Designing a Minibinder for an HxlR Family Regulator

A tryptophan is the most distinctive residue of the site considered here, its broad ring set among methionines, leucines and charged side chains. It belongs to an HxlR family transcriptional regulator from Actinomycetes, or possibly to one domain of that protein. The binder is an 83-residue miniprotein with three helices. All structures and binding effects described here are model predictions, not experimental findings.

Target sequence: MIIRCLEGAPRRFSELRVPLRRVMPKVLTASLRALERDGFVERAVYPGSLPRVEYALTPLGRGLLGPLEVACAWAGEHWEELLDAREAYGEVGRRRVG

Starting binder: SRKRRIARLRLEFARELLDELEREMERRGASRRRREGAAEQSDTLEELEEAVEDEDVDDEALFENAQLVLEIIAALYLGAINQ

A model of the two together, with the target as the first chain:
Amino acid sequence: MIIRCLEGAPRRFSELRVPLRRVMPKVLTASLRALERDGFVERAVYPGSLPRVEYALTPLGRGLLGPLEVACAWAGEHWEELLDAREAYGEVGRRRVG
Amino acid sequence: SRKRRIARLRLEFARELLDELEREMERRGASRRRREGAAEQSDTLEELEEAVEDEDVDDEALFENAQLVLEIIAALYLGAINQ
Repeated sequence: MIIRCLEGAPRRFSELRVPLRRVMPKVLTASLRALERDGFVERAVYPGSLPRVEYALTPLGRGLLGPLEVACAWAGEHWEELLDAREAYGEVGRRRVG
Repeated sequence: SRKRRIARLRLEFARELLDELEREMERRGASRRRREGAAEQSDTLEELEEAVEDEDVDDEALFENAQLVLEIIAALYLGAINQ
């Protein structure tokens, strides 16, 4: 989600909010902070009377998180199948235990 | 709803992965910075775990927030095992 938004260019927080409008702002903030702490994202502050903040992937972030985003996109298309498998396993387990 | 059940599944995966991240950080002696990052995600995960059982919370919001938290914890885990 965030990685895809940052792939093309640095983004302001408000620009990330548009595609991620259903994500709670505090969750988005915590996510960006975590990625920054681990060196996957950098926060750039542009000097001036009204400082502007942008977020961008670092080279480390592109190298490590790019493959992760591909896997997450695949999972995003297959969550129904994963749910069905998990529920089918629970049914077998319930019959054995119960 | 299926969206809510998928959100719950995502949170279950996120919890398992966060537990593994915390064990890996303990094994490696992770910095305060990394421990604080994981703690922030743990707080968010706890909030979402409560929200997914609250029928008044929007299914679509749960669906998307659960996905983001899972992705972030996975990123932190990949970062931890590559140090």

Binder helix 1 lies along target W79 and L83, helix 2 follows the target from K26 to D38, and helix 3 meets both regions and the target's first residues. Each step makes one or more swaps in the reference, the best binder so far, and is compared with it.

1. E40D shortens a helix 2 glutamate that rests against target R33 and forms salt bridges with R33 and R37. Predicted binding is essentially unchanged, and the reference stays. The aspartate bridges only to R37, which suggests that a shorter acid is adequate beside these arginines.

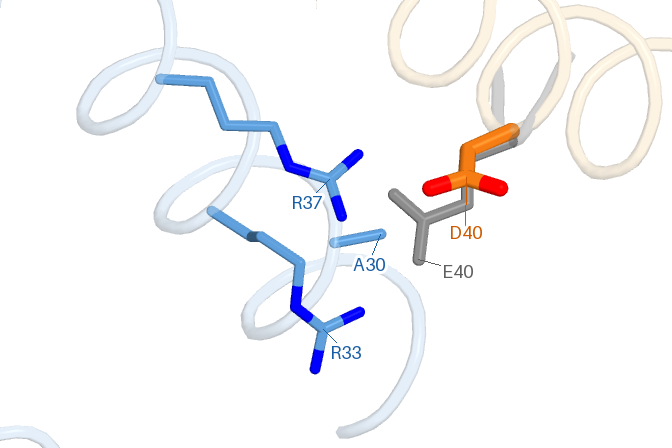
Binder swap E40D near target A30, R33 and R37, with the old side chain gray, the new one orange and target residues blue. Here and below, any dashes link polar atoms that lie close in one sampled model; the text follows the consensus of the predictions, so the two can differ.

2. In F13A+E64D+A75V+G79N, binder F13 starts against target W79 and E64 against M1 and R22, while A75 and G79 only graze the patch around target F40. The result is a poorer predicted binder and is dropped. Binder V75 reaches target F40 and L64, and N79 hydrogen-bonds to D38, but A13 loses the tryptophan and D64 loses M1. The lost packing may outweigh the gains, although no swap is isolated.

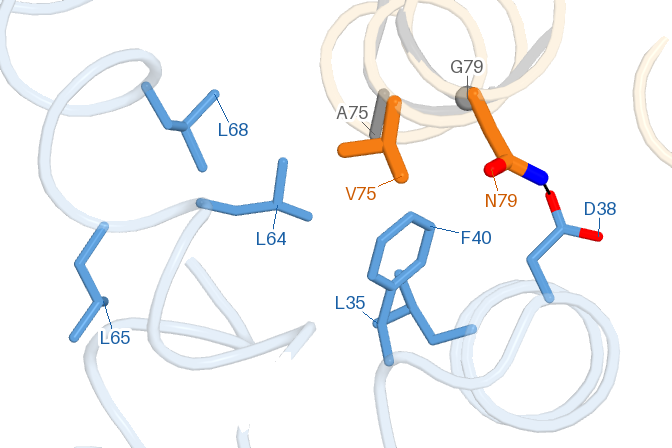
Binder swaps A75V and G79N with target L35, D38, F40, L64, L65 and L68.

3. E40Y+A61E+N65M+A74V replaces the acid paired with target R33 and R37, alanines near target R22 and L68, and an asparagine that hydrogen-bonds to the backbone of R22 and M24. This is a far poorer predicted binder, with no reliable placement on the target, and it is discarded. Tyrosine lacks the acid's charge and methionine cannot replace the asparagine's hydrogen bonds, so either loss could contribute.

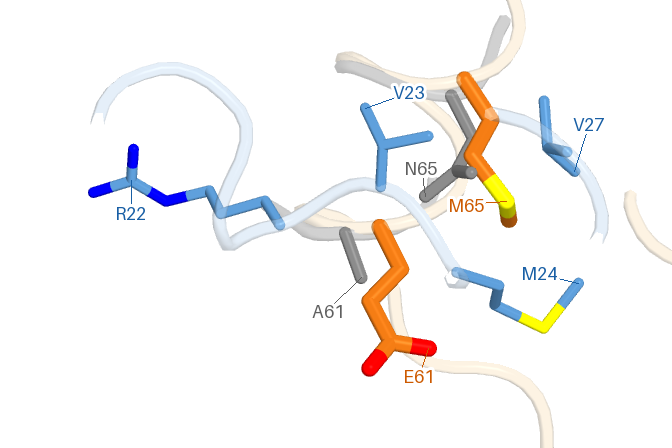
Binder swaps N65M and A61E with target R22, V23, M24 and V27.

4. E71R reverses the charge of a helix 3 glutamate that hydrogen-bonds to the backbone of target M1, touches M1 and C72, and lies near the like-charged E69. Arginine makes a poorer predicted binder, so glutamate stays. The complex has no dependable geometry. The bond to M1 probably matters more than any repulsion from E69, and the positive amino terminus of the modelled target chain may also favor an acid.

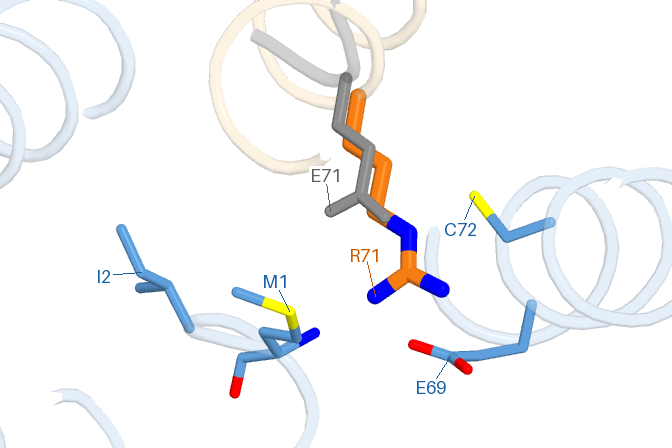
Binder swap E71R with target M1, I2, E69 and C72.

5. L9K+E64K+A75F+L76I alters binder L9, nestled among target W79, L82, L83 and R86, and E64, beside M1 and R22. Binder A75 has only a light touch near target F40, and L76 meets A34 and D38. A much poorer predicted binder results and is set aside. Without a trustworthy model of the complex, the cause is uncertain. Lysine might suit neither the largely nonpolar surroundings of position 9 nor the arginine next to position 64.

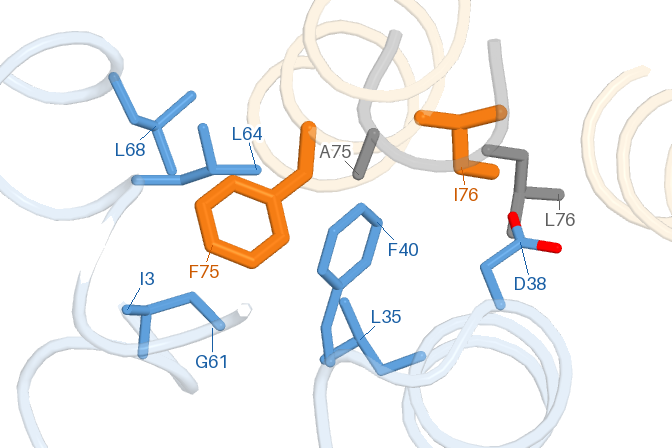
Binder swaps A75F and L76I with target I3, L35, D38, F40, G61, L64 and L68.

6. R34Q+E40D+Q41M+E64F changes residues that bridge to target D38, bridge to R33 and R37, hydrogen-bond to the A30 backbone, and lean on M1 and R22, respectively. The combination is a better predicted binder and becomes the reference. Binder Q34 nearly loses D38, D40 pairs with R33, M41 covers A30 and A34, and F64 lies against M1 and R22. Binder E36 also gains contact with target R37. Added nonpolar burial at positions 41 and 64 is a plausible reason, but only E40D has been tried alone, to little effect.

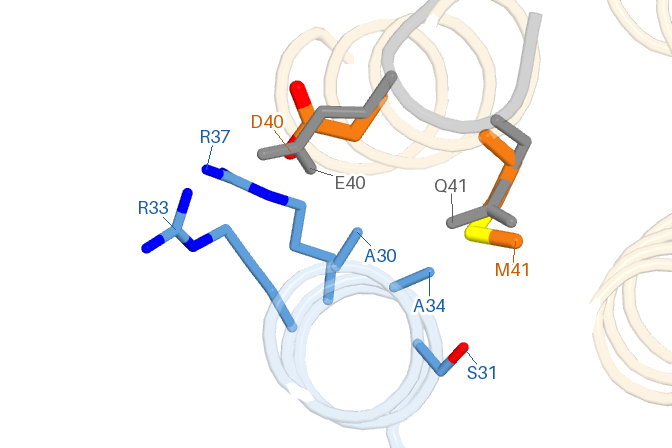
Binder swaps E40D and Q41M with target A30, S31, R33, A34 and R37.

7. I72T puts a hydroxyl into a helix 3 position that touches target S31 and L35. The variant is neither a better nor a poorer predicted binder, and isoleucine remains. Threonine keeps both neighbors and hydrogen-bonds to S31. That bond may just repay the cost of placing a smaller, polar group next to a leucine.

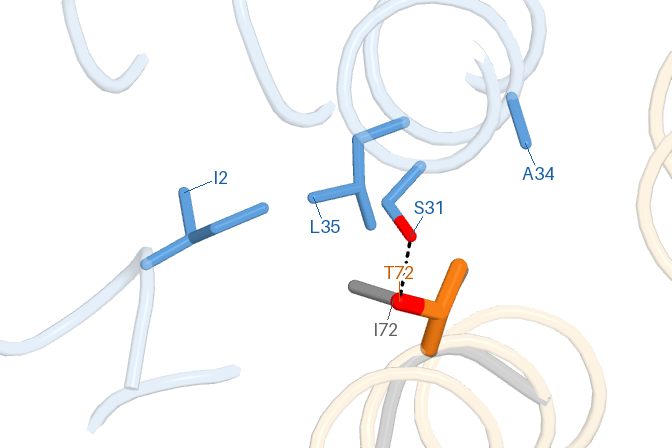
Binder swap I72T with target I2, S31, A34 and L35.

8. R10Y+F13Y+E36R+E71K changes binder R10 and F13, both against target W79, along with E36, salt-bridged to R37, and E71, bonded to the M1 backbone. Together they give a far poorer predicted binder, and none is kept. The binder finds no well-defined position. Both charge reversals are suspects, since one sets arginine against arginine and the other echoes step 4. The tyrosines cannot be judged separately.

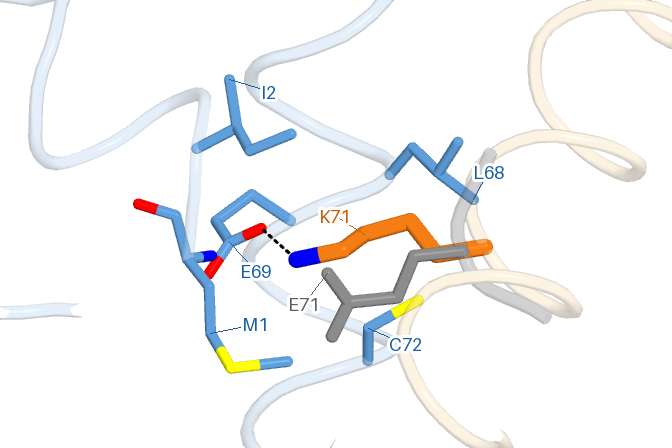
Binder swap E71K with target M1, I2, L68, E69 and C72.

9. In Q34F+E60Q+L68P+A74K, binder Q34 initially skims target D38, E60 bridges to R22, L68 sits among M1, I2 and V23, and A74 brushes the target's own L68. The reference survives, as this is a poorer predicted binder. Binder F34 gains contact with target D38, and K74 with L68 and C72, but Q60 loses the salt bridge and P68 keeps only V23. Binder Q67 also loses target M1 and W79. Proline, which lacks the backbone NH needed within a helix, may distort helix 3.

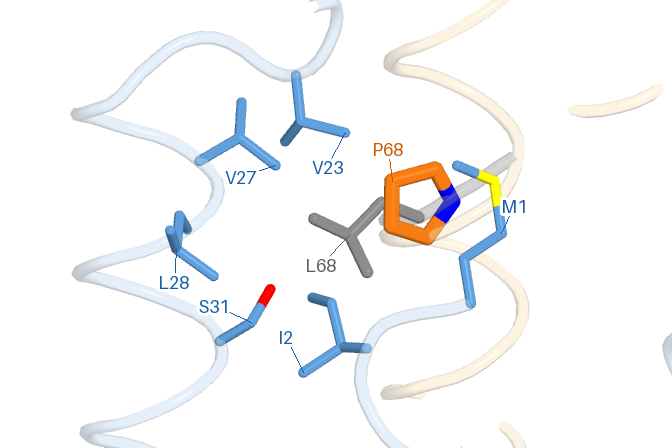
Binder swap L68P with target M1, I2, V23, V27, L28 and S31.

10. N65S shrinks the helix 3 asparagine that touches target V23 and M24 and hydrogen-bonds to the backbone of R22 and M24. Serine gives a better predicted binder and is carried forward. It keeps the bond to M24 and now touches V27, while binder L48 comes to rest on both residues. A smaller polar side chain apparently preserves a backbone anchor while letting the nonpolar surfaces close together.

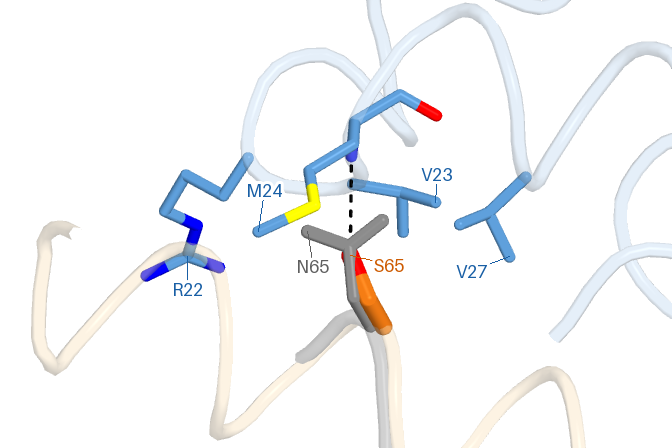
Binder swap N65S with target R22, V23, M24 and V27.

11. Q34L+L48W+F64Y+E71Q affects binder Q34 at the fringe of target D38, L48 on M24 and V27, F64 against M1, R22 and V23, and E71 at M1 and C72. The design is a much poorer predicted binder and goes no further. No credible bound arrangement emerges. Tryptophan may be too bulky for the space at position 48, and neutral glutamine may be an inadequate substitute for the acid at 71.

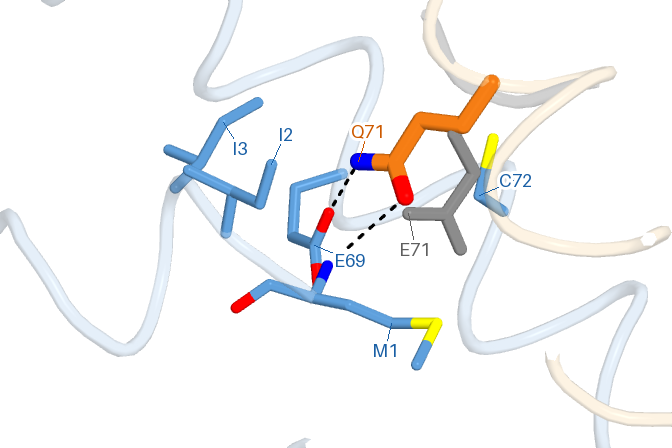
Binder swap E71Q with target M1, I2, I3, E69 and C72.

12. R2K+F64L+E71R+L76V replaces binder R2, which bridges to target E80 and D84, F64 beside M1, R22 and V23, E71 at the M1 backbone, and L76 on A34 and D38. The outcome is a far poorer predicted binder, leaving the reference in place. Binder K2 loses the salt bridges, L64 loses V23, and V76 loses A34. Binder R71 does pair with target E69, but gives up M1. The attractive new charge pair seems unable to offset these combined losses.

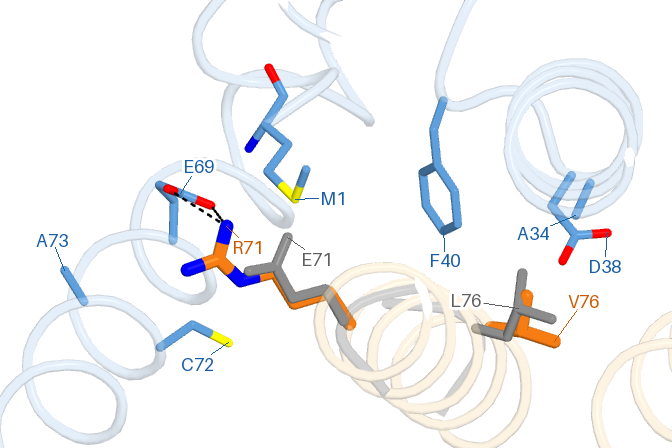
Binder swaps E71R and L76V with target M1, A34, D38, F40, E69, C72 and A73.

13. With R33Q+F64R+Q67E+I72M, the binder gives up R33, bonded to the backbone of target E36 and R37, and F64, next to M1, R22 and V23. It also exchanges Q67, which touches M1 and hydrogen-bonds to W79, and I72, on S31 and L35. This poorer predicted binder is not retained. Binder M72 keeps its neighbors, but Q33 and E67 lose the hydrogen bonds, and R64 leaves M1 while staying beside R22. Lost bonds and like-charge repulsion may both contribute.

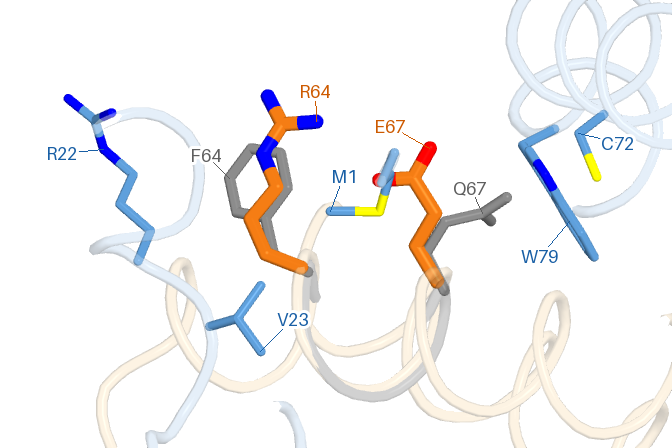
Binder swaps F64R and Q67E with target M1, R22, V23, C72 and W79.

14. R10Q removes the charge from a helix 1 residue lying against target W79. The glutamine version is a better predicted binder and takes over as the reference. Binder Q10 still touches the ring and F63 now joins it, while binder R2 loses its bridge to target E80 and binder L68 loses M1. A shorter, neutral side chain may fit more comfortably beside the tryptophan, though these mixed changes do not clearly explain the gain.

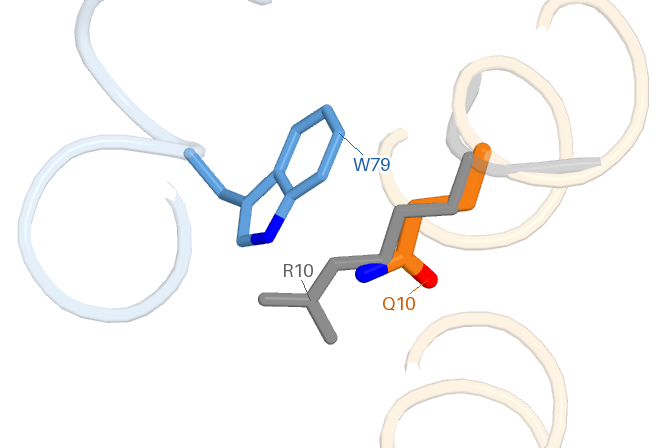
Binder swap R10Q beside target W79.

15. E60K reverses the helix 3 charge that forms a salt bridge with target R22. As a predicted binder the variant is about equal to the reference, which keeps its glutamate. Lysine now sits near a like charge with no evident penalty, perhaps because both flexible side chains can turn toward water.

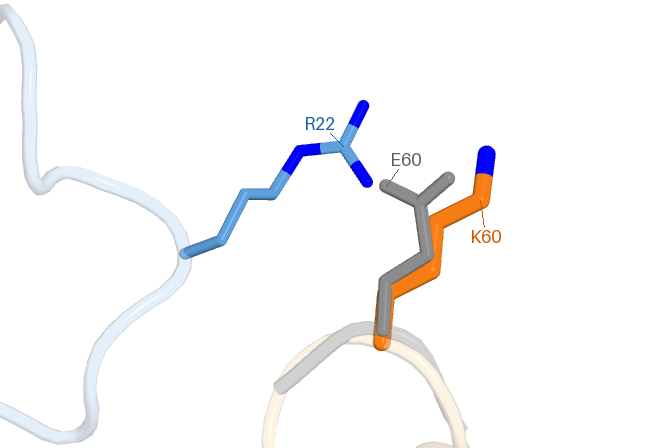
Binder swap E60K beside target R22.

16. F63Q replaces the helix 3 phenylalanine that touches target W79. Predicted binding hardly moves, and the swap is not adopted. Glutamine makes no lasting contact, and binder Q67 loses its hydrogen bond to W79. Both interactions therefore appear dispensable here, which makes the F63 contact an unlikely sole explanation for step 14.

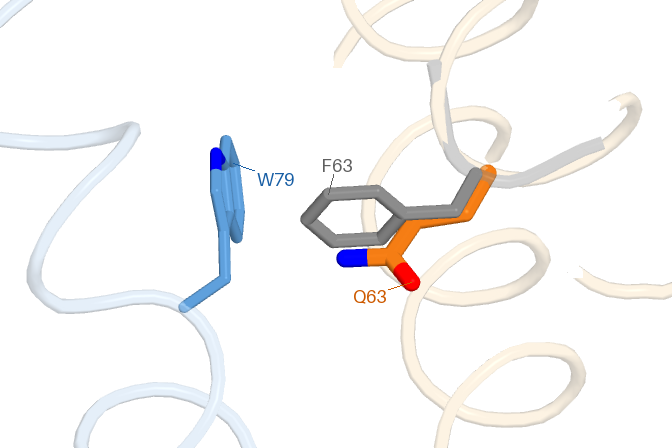
Binder swap F63Q beside target W79.

17. T44V exchanges a hydroxyl for a methyl group where helix 2 touches target V27. The two versions are comparable predicted binders, so threonine stays. Valine has nearly the same branched shape and keeps the contact, suggesting that shape matters more here than polarity.

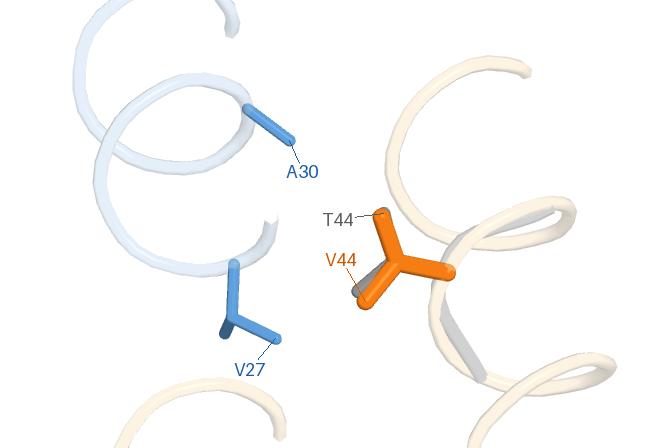
Binder swap T44V with target V27 and A30.

The best design is the reference from step 14, carrying R10Q+R34Q+E40D+Q41M+E64F+N65S. It is a far better predicted binder than the starting design, and its interface is modelled with confidence.

Final binder: SRKRRIARLQLEFARELLDELEREMERRGASRRQREGAADMSDTLEELEEAVEDEDVDDEALFFSAQLVLEIIAALYLGAINQ

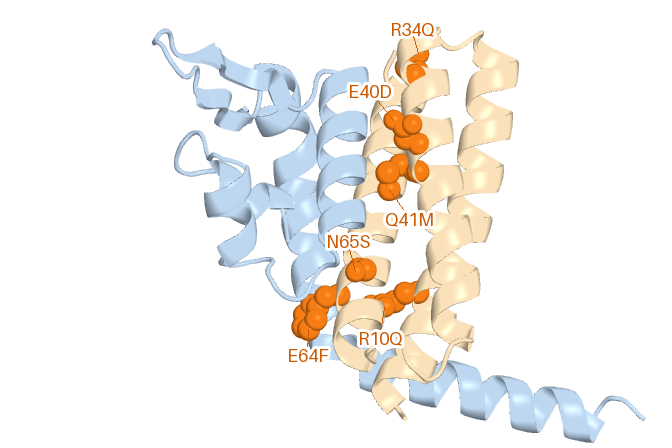
The whole final complex, with the target pale blue, the binder pale orange and side chains that differ from the start as orange spheres.

The predictions favor a binder that surrounds target W79 with nonpolar side chains at positions 6, 9, 13 and 70, and with glutamine rather than arginine at 10. Along the target stretch from V23 to L35, they favor small, polar S65 bonded to the M24 backbone, supported in the model by binder L48, L68 and I72. Binder M41 on target A34 and F64 on M1 and R22 complete the packing, although their benefit appears only in a group of swaps. An acid is preferred at binder position 71, next to the target's first residue: every design that replaces it is a poorer predicted binder.

Charge pairs border these surfaces, linking binder R2, R5, E12, D40 and E47 to target D84, E87, R86, R33/R37 and K26, respectively. The predictions tolerate either acid at binder position 40, either charge at 60, glutamine at 63, and threonine or its nonpolar counterparts at 44 and 72. They disfavor arginine at 71 and, on the weaker evidence of combined swaps, proline within helix 3, positive charge at 9 or 64, and bulky replacements at 48 or 65.